# Editing a minibinder against a bacterial tautomerase

The target, a tautomerase from Pseudomonadota: MPLALIETCRKRTDDEIEQLLQAVYEAQLNAFNVPASDRQLRYVEHNPKWFFTPPDSSENFILITIQLFSGRTDVAKQMLYQEIIKRLGALGIHEIDIFIGLIESPRENWCIRNGRPAP

The starting minibinder, 87 residues long: GTVRFKAKGDKIYALVPELDDYGREYPRLLVYDKKSGKLYMKINGETRASLPASKEEFAEIMRKLFEKHKVPEIEEKMRELERALAA

Folding the sequences together gives this model.
Amino acid sequence: MPLALIETCRKRTDDEIEQLLQAVYEAQLNAFNVPASDRQLRYVEHNPKWFFTPPDSSENFILITIQLFSGRTDVAKQMLYQEIIKRLGALGIHEIDIFIGLIESPRENWCIRNGRPAP
Amino acid sequence: GTVRFKAKGDKIYALVPELDDYGREYPRLLVYDKKSGKLYMKINGETRASLPASKEEFAEIMRKLFEKHKVPEIEEKMRELERALAA
């Protein structure tokens, strides 16, 4: 079920955006045992005036927020972070510009099984 | 299922039961290579991801796994693990 939101603070081309979405999607597949159909990702470009970033970051700063079910292990989460950093690094984005946050919630808070809560 | 491990040569193999997003249990295999300082994660025999880990970092990862899975006698398990890491 990972549900990812990628937020950026500068304009990118459609191709660059697709590459970012694909990279995070593939990181989720490799870090978690989820089916390839779990492909729920969104991208939002912000006006840089209204997107304050950490002091050492650049205009390439990216905030990635991933909602997931509670219960993944710390090592699985660390693998996810490393997979994202590696794949975005291959696109020229340095780790100083990557913030990743996870939001865990119970399965029953998600109505995603054909109108039923997750089991 | 429970978290368990064994040493073989320069590697430590840990079997970690996890739940998928449908509530079904599946095994995740962690392979720590003492020589390279890398922790590999495998599902269905395939390496899916890795991360660098010192012996101390791997030990802390395993402690957290033992705690999360409520493994009995964690300190005894940790002493066994540390002996395997030192070997």

The site on the target centres on a loop carrying Gly71, Arg72 and Thr73, and the helix that follows it, which displays Asp74, Val75, Gln78, Met79, Gln82 and Glu83. Nearby lie the target's Met1, the stretch from Leu29 to Asp38, and Arg107 and Arg113. The binder meets this surface with several strands, a loop and its first helix.

All structures and binding effects here are computed predictions, not laboratory measurements. Each step edits the best design so far, called the parent.

## Step 1: p.Ile61Trp

Is the p.Ile61Trp variant predicted to bind more tightly or more loosely than the parent? Neither; its modelled affinity is about the same.

In the binder's first helix, Ile61 rests against target Val75. Tryptophan reaches target Gln78 instead, while binder Leu30 picks up Val75 and binder Leu51 lets go of Gln78. The exchanges seem to balance, and the parent stays.

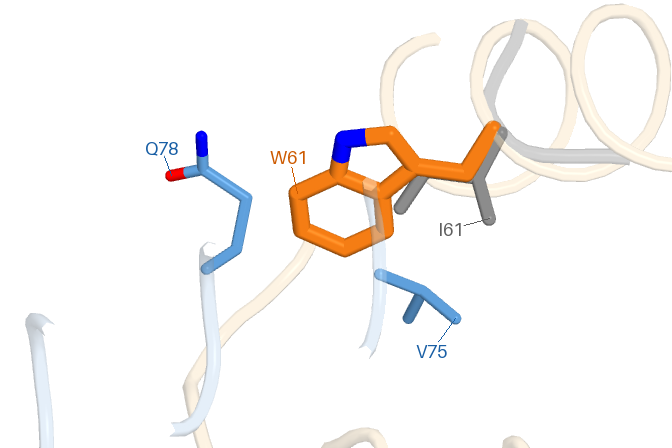
Close-up of p.Ile61Trp, with the old side chain in gray, the new one in orange and target Val75 and Gln78 in blue. The close-ups each come from a single predicted structure, whose polar contacts are dashed; the text follows the consensus of the predictions, so the two can differ.

## Step 2: p.Leu30Arg

If p.Leu30Arg goes into the binder, is the complex more or less stable? It is predicted to be far less stable.

Leu30, on the binder's third strand, only grazes target Val75. The variant cannot be placed reliably on the target, so its contacts are unknown. A long, charged side chain probably fits badly beside that nonpolar valine. The edit is dropped.

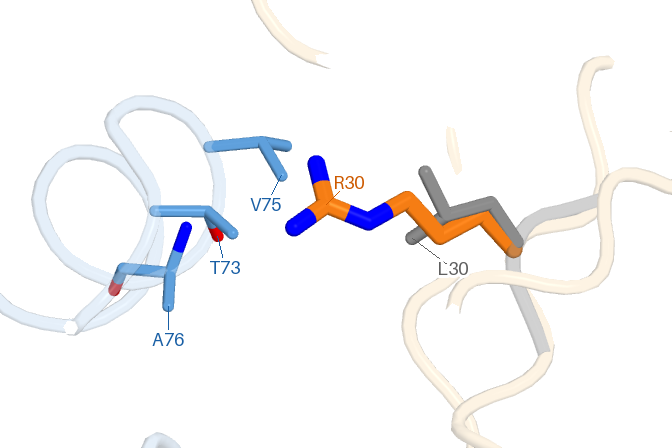
The p.Leu30Arg variant laid onto the parent's pose, with target Thr73, Val75 and Ala76.

## Step 3: p.Ser50Ala

Suppose p.Ser50Ala is present. Does the design become a poorer binder? No, it is predicted to be about as good as before.

Ser50, on the binder's fifth strand, brushes target Met79, Gln82 and Glu83, while alanine makes no lasting contact. Other contacts shuffle, but the hydroxyl appears to contribute little. The parent is unchanged.

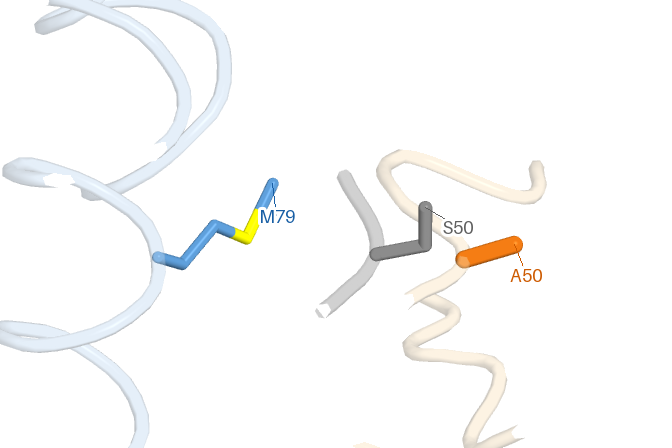
Close-up of p.Ser50Ala with target Met79.

## Step 4: p.Lys64Glu

Does p.Lys64Glu strengthen binding? No, predicted binding gets weaker.

Lys64, in the binder's first helix, forms a salt bridge with target Asp74. Glutamate still lies against that aspartate, but now brings a like charge, and repulsion is the likely cost. Lysine stays.

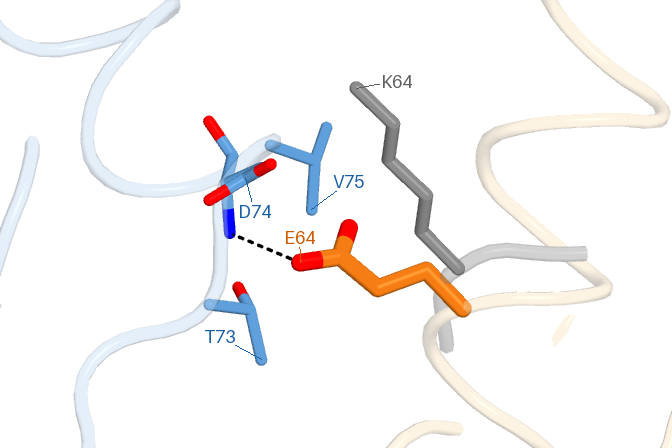
Close-up of p.Lys64Glu with target Thr73, Asp74 and Val75.

## Step 5: p.Leu51Met + p.His69Leu

How does p.Leu51Met + p.His69Leu affect recognition of the target? Predicted recognition improves.

On the binder's fifth strand, Leu51 touches target Gln78 and Met79; the longer, flexible methionine keeps both and reaches Gln82. Binder Leu30 also settles against target Val75. At position 69 in the binder's first helix, neither histidine nor leucine holds a steady contact. The edits come together, so neither can be credited alone. Both enter the new parent.

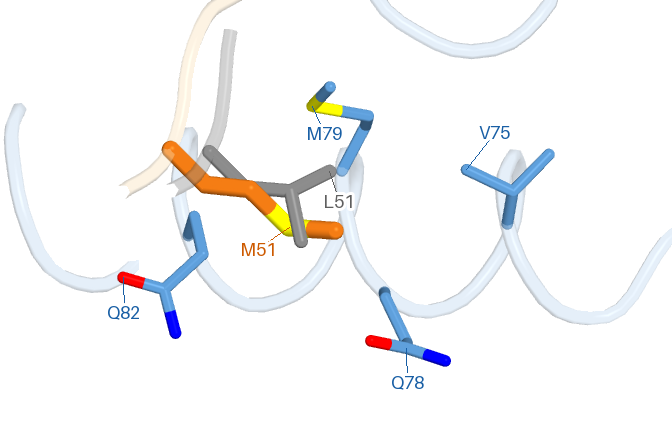
Close-up of p.Leu51Met with target Val75, Gln78, Met79 and Gln82.

## Step 6: p.Tyr40Ile

Does the p.Tyr40Ile variant bind less or more avidly than the parent? Far less avidly, by prediction.

Tyr40, on the binder's fourth strand, scarcely reaches target Met79, and the variant has no dependable pose. Target contacts do not explain so large a loss; the ring may instead support the binder's own fold. Tyrosine is retained.

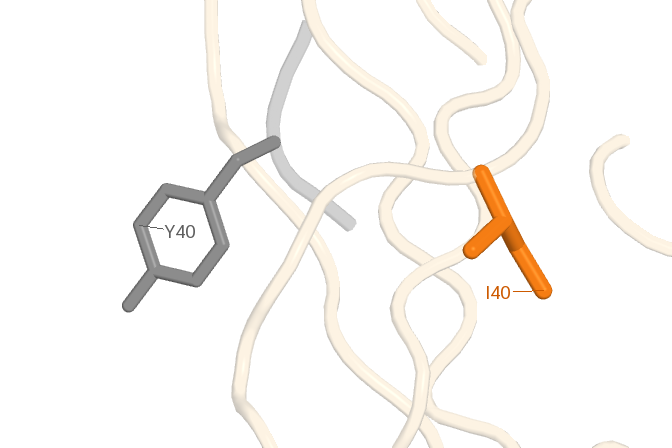
The p.Tyr40Ile variant laid onto the parent's pose, with no target residue near enough to draw.

## Step 7: p.Leu39Asp + p.Lys68Leu

Does p.Leu39Asp + p.Lys68Leu make a tighter or a looser binder? Predicted binding is much looser.

Leu39, on the binder's fourth strand, lies against target Met79, and Lys68, in its first helix, against target Gly71 and Thr73. No trustworthy pose emerges for the variant. A carboxylate beside the nonpolar methionine is a plausible cause, but this step cannot separate the edits. Both are discarded.

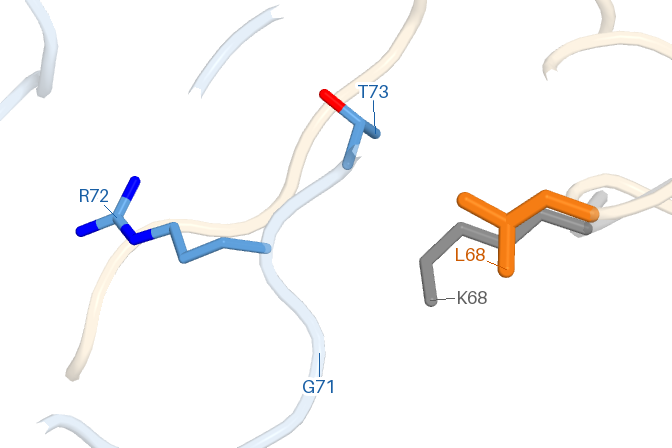
Close-up of p.Lys68Leu with target Gly71, Arg72 and Thr73.

## Step 8: p.Met41Lys + p.Ala49His

With p.Met41Lys + p.Ala49His, is the complex more or less stable? The modelled complex is far less stable.

Binder Met41 and Ala49, on the fourth and fifth strands, both touch target Met79, and Ala49 also meets target Glu83. The variant's placement is uncertain. Lysine may bury a charge, histidine may crowd a tight space, or both. Neither edit is kept.

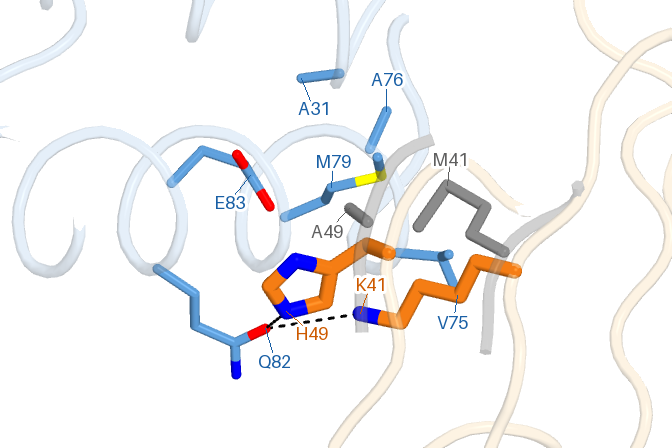
Close-up of p.Met41Lys + p.Ala49His with target residues including Ala31, Met79 and Glu83.

## Step 9: p.Tyr22Gln

Suppose the binder carries p.Tyr22Gln. Is it a poorer binder? No, it is expected to bind about as well.

Tyr22, in a binder loop, leans on target Arg113 and hydrogen bonds to it. Glutamine merely skims target Arg107. Binder Asp20 and Tyr26 also lose hydrogen bonds, while binder Glu18 gains one to the backbone of target Thr73. The ring seems dispensable, but the parent stands.

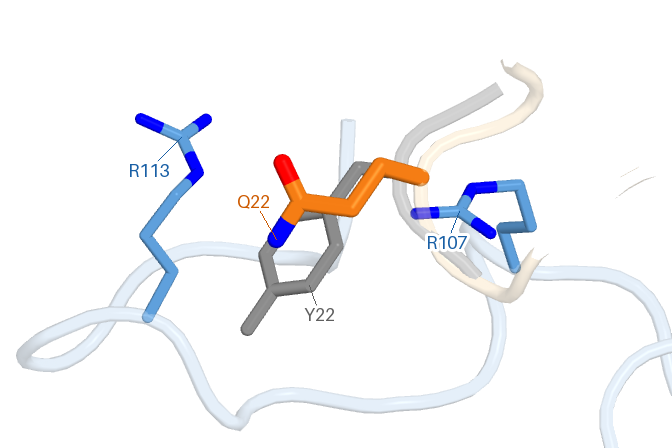
Close-up of p.Tyr22Gln with target Arg107 and Arg113.

## Step 10: p.Tyr22Glu

Does p.Tyr22Glu strengthen binding? No, computed binding stays about the same.

Glutamate replaces the tyrosine's packing and hydrogen bond with a salt bridge to the same target residue, Arg113. Pairing charges means stripping some water from each, which may cancel the benefit here. The edit is not carried forward.

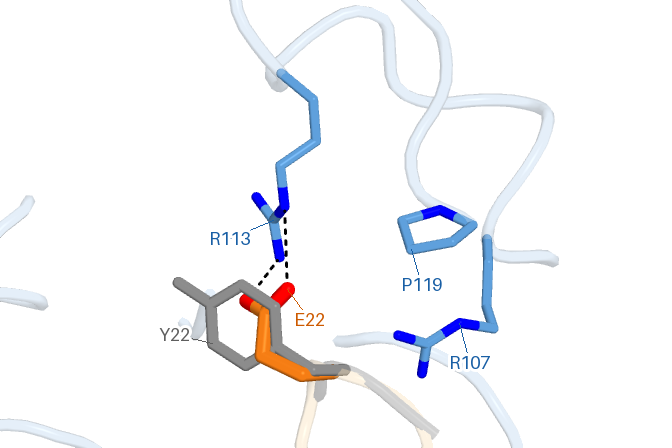
Close-up of p.Tyr22Glu with target Arg107, Arg113 and Pro119.

## Step 11: p.Leu19Phe

What does p.Leu19Phe do to recognition? Predicted recognition looks essentially the same.

Leu19, on the binder's second strand, hydrogen bonds to target Arg72 through its own backbone, and phenylalanine does likewise. That bond needs no particular side chain, which probably explains the tolerance. Leucine remains.

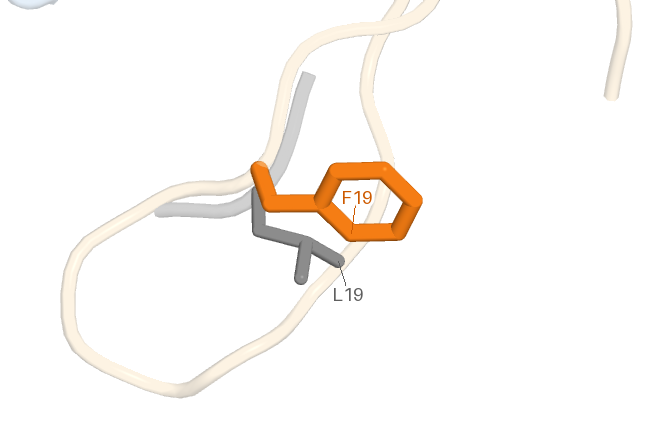
Close-up of p.Leu19Phe, with no target residue near enough to draw.

## Step 12: p.Lys68Gln

Does the p.Lys68Gln variant bind less or more avidly? About equally avidly, as modelled.

Binder Lys68 lies along target Gly71 and Thr73. Glutamine keeps the Thr73 contact and hydrogen bonds to the backbone of target Arg72 and Asp74, while binder Lys64 loses its packing and salt bridge with Asp74. Either the changes offset each other or that bridge is worth little. The parent stays.

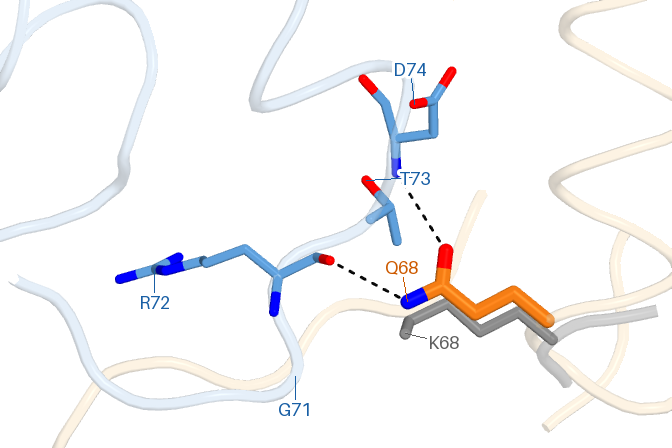
Close-up of p.Lys68Gln with target Gly71, Arg72, Thr73 and Asp74.

## Step 13: p.Glu18Val

Is the p.Glu18Val variant a tighter or a looser binder than the parent? It is predicted to be looser.

Glu18, on the binder's second strand, touches target Thr73 and hydrogen bonds to it. Valine, short and nonpolar, makes no steady contact. The bond from binder Tyr26 to target Arg72 also goes, but step 9 tolerates that loss, so losing Thr73 is the likelier cause. Glutamate is retained.

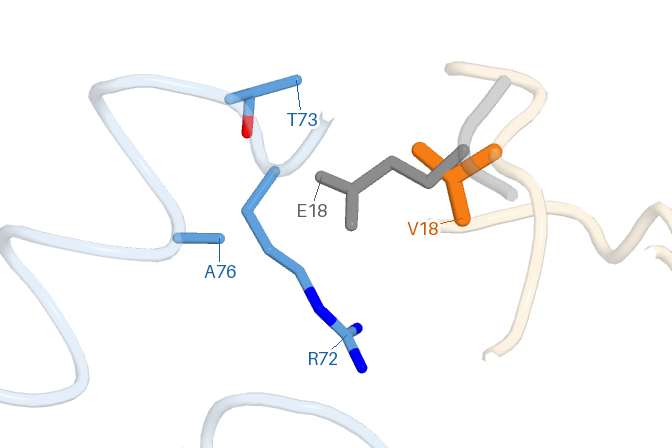
Close-up of p.Glu18Val with target Arg72, Thr73 and Ala76.

## Step 14: p.Leu69Phe

If p.Leu69Phe goes in, is the complex more or less stable? It is predicted to be more stable.

Binder Leu69 has no lasting contact with the target, whereas phenylalanine reaches target Thr73. The larger ring plausibly fills a gap beside the threonine, whose methyl group offers some nonpolar surface. This variant becomes the parent.

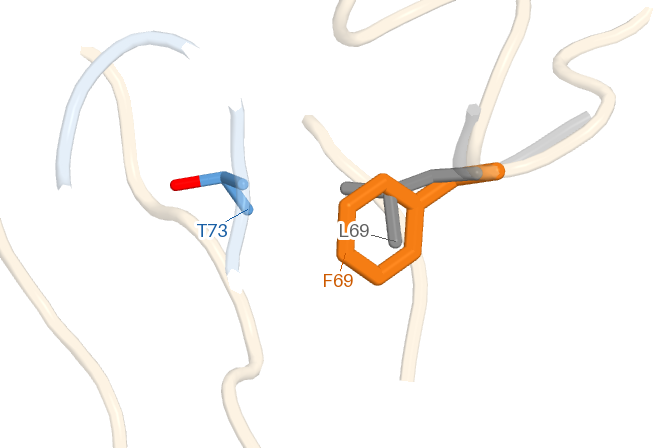
Close-up of p.Leu69Phe with target Thr73.

## Step 15: p.Lys68Arg

Suppose p.Lys68Arg is present. Does binding become poorer? No, it is predicted to be about as good as before.

In this parent, binder Lys68 hydrogen bonds to the backbone of target Gly71 and rests on Thr73. Arginine keeps these contacts, adding packing on Gly71 and a bond to the backbone of target Arg72. The additions bring no clear gain, so lysine stays.

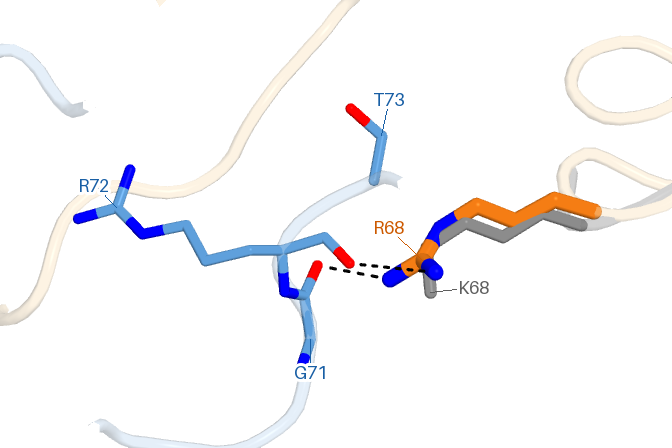
Close-up of p.Lys68Arg with target Gly71, Arg72 and Thr73.

## Step 16: p.Leu39Glu

Does p.Leu39Glu strengthen binding? No, predicted binding gets far weaker.

Like binder Leu39, glutamate lies against target Met79, though binder Arg48 loses a hydrogen bond to the backbone of target Leu29. Since the Met79 contact survives, the likely problem is a charge in nonpolar surroundings. This suggests that aspartate at the same position could alone account for step 7. The edit is dropped.

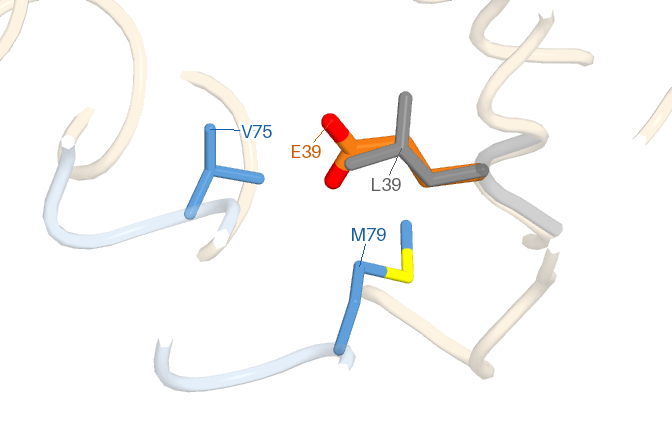
Close-up of p.Leu39Glu with target Val75 and Met79.

## Step 17: p.Asp20Arg

How does p.Asp20Arg affect recognition? Modelled recognition is essentially unchanged.

Asp20, on the binder's second strand, bonds through its backbone to target Arg107. Arginine holds no steady contact, and the pose shifts. Binder Glu18 leaves target Thr73, and binder Asp21 loses its hydrogen bond to target Met1. In apparent compensation, binder Gly23 bonds to target Ser70, and binder Glu25 engages target Arg72 and Thr73. The parent is kept.

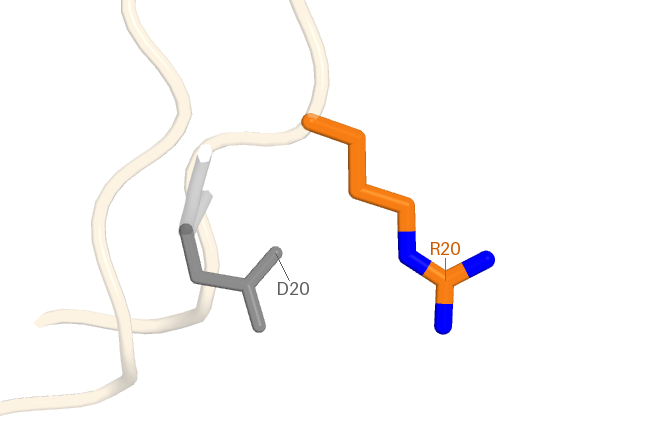
Close-up of p.Asp20Arg, with the parent laid onto the new pose and no target residue near enough to draw.

## Step 18: p.Arg28Met

Does the p.Arg28Met variant bind less or more avidly than the parent? More avidly, by prediction.

Arg28, on the binder's third strand, hydrogen bonds to the backbone of target Ala31 but sits near the like charge of target Arg72. Methionine gives up that bond and only lightly touches target Thr73, Val75 and Ala76. Binder Glu18 gains a bond to the Thr73 backbone, and the backbone of binder Leu19 gains one to Arg72, while binder Arg48 and Lys64 lose some contact. Relief of repulsion plausibly outweighs the losses. The edit is kept.

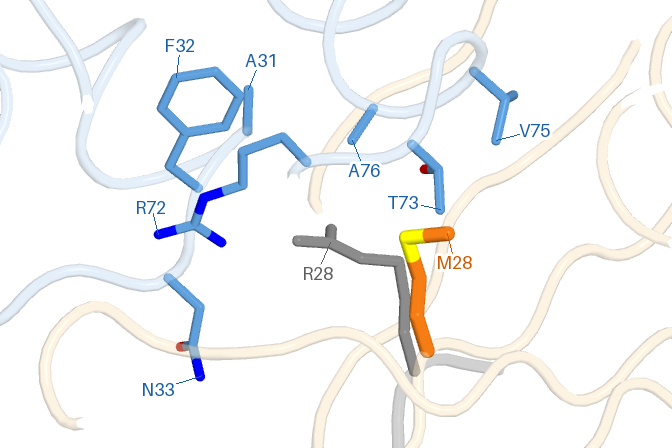
Close-up of p.Arg28Met with target residues including Ala31, Arg72, Thr73, Val75 and Ala76.

## The resulting design: p.Arg28Met + p.Leu51Met + p.His69Phe

The step 18 variant is the best overall, and is predicted to bind far better than the starting design.

Its sequence: GTVRFKAKGDKIYALVPELDDYGREYPMLLVYDKKSGKLYMKINGETRASMPASKEEFAEIMRKLFEKFKVPEIEEKMRELERALAA

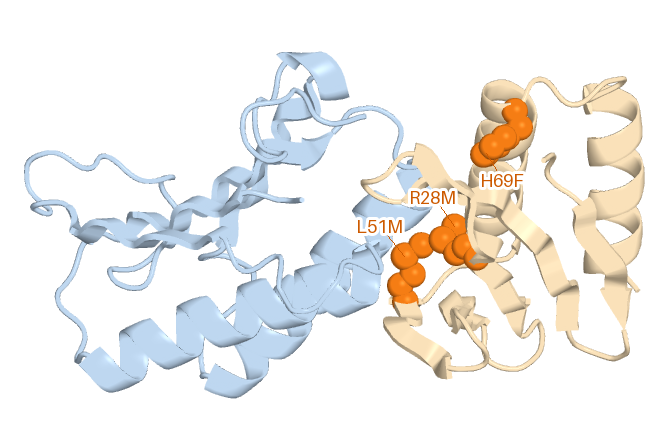
The whole final complex, with the target in pale blue, the binder in pale orange and the side chains that differ from the start as orange spheres.

## What this target wants from a binder

The predictions favor nonpolar cover over target Val75 and Met79. Binder Leu30, Ile61 and Leu65 meet the valine, while Leu39, Met41, Ala49 and Met51 meet the methionine. At target Thr73, they favor a hydrogen-bonding glutamate at binder position 18 and phenylalanine over leucine at position 69.

Near target Arg72, neutral methionine is preferred to arginine at binder position 28. Binder Asp21 forms a salt bridge with Arg72 and binder Tyr26 a hydrogen bond, though neither position is edited. Binder positions 19, 20, 22, 50, 61 and 68 accept the single edits tried with little predicted change, even when contacts are added.

The predictions argue against a charge facing the nonpolar patch, as with arginine at binder position 30 or glutamate at 39. They also disfavor replacing binder Tyr40 with isoleucine, and placing like charges on binder positions 28 and 64, opposite target Arg72 and Asp74.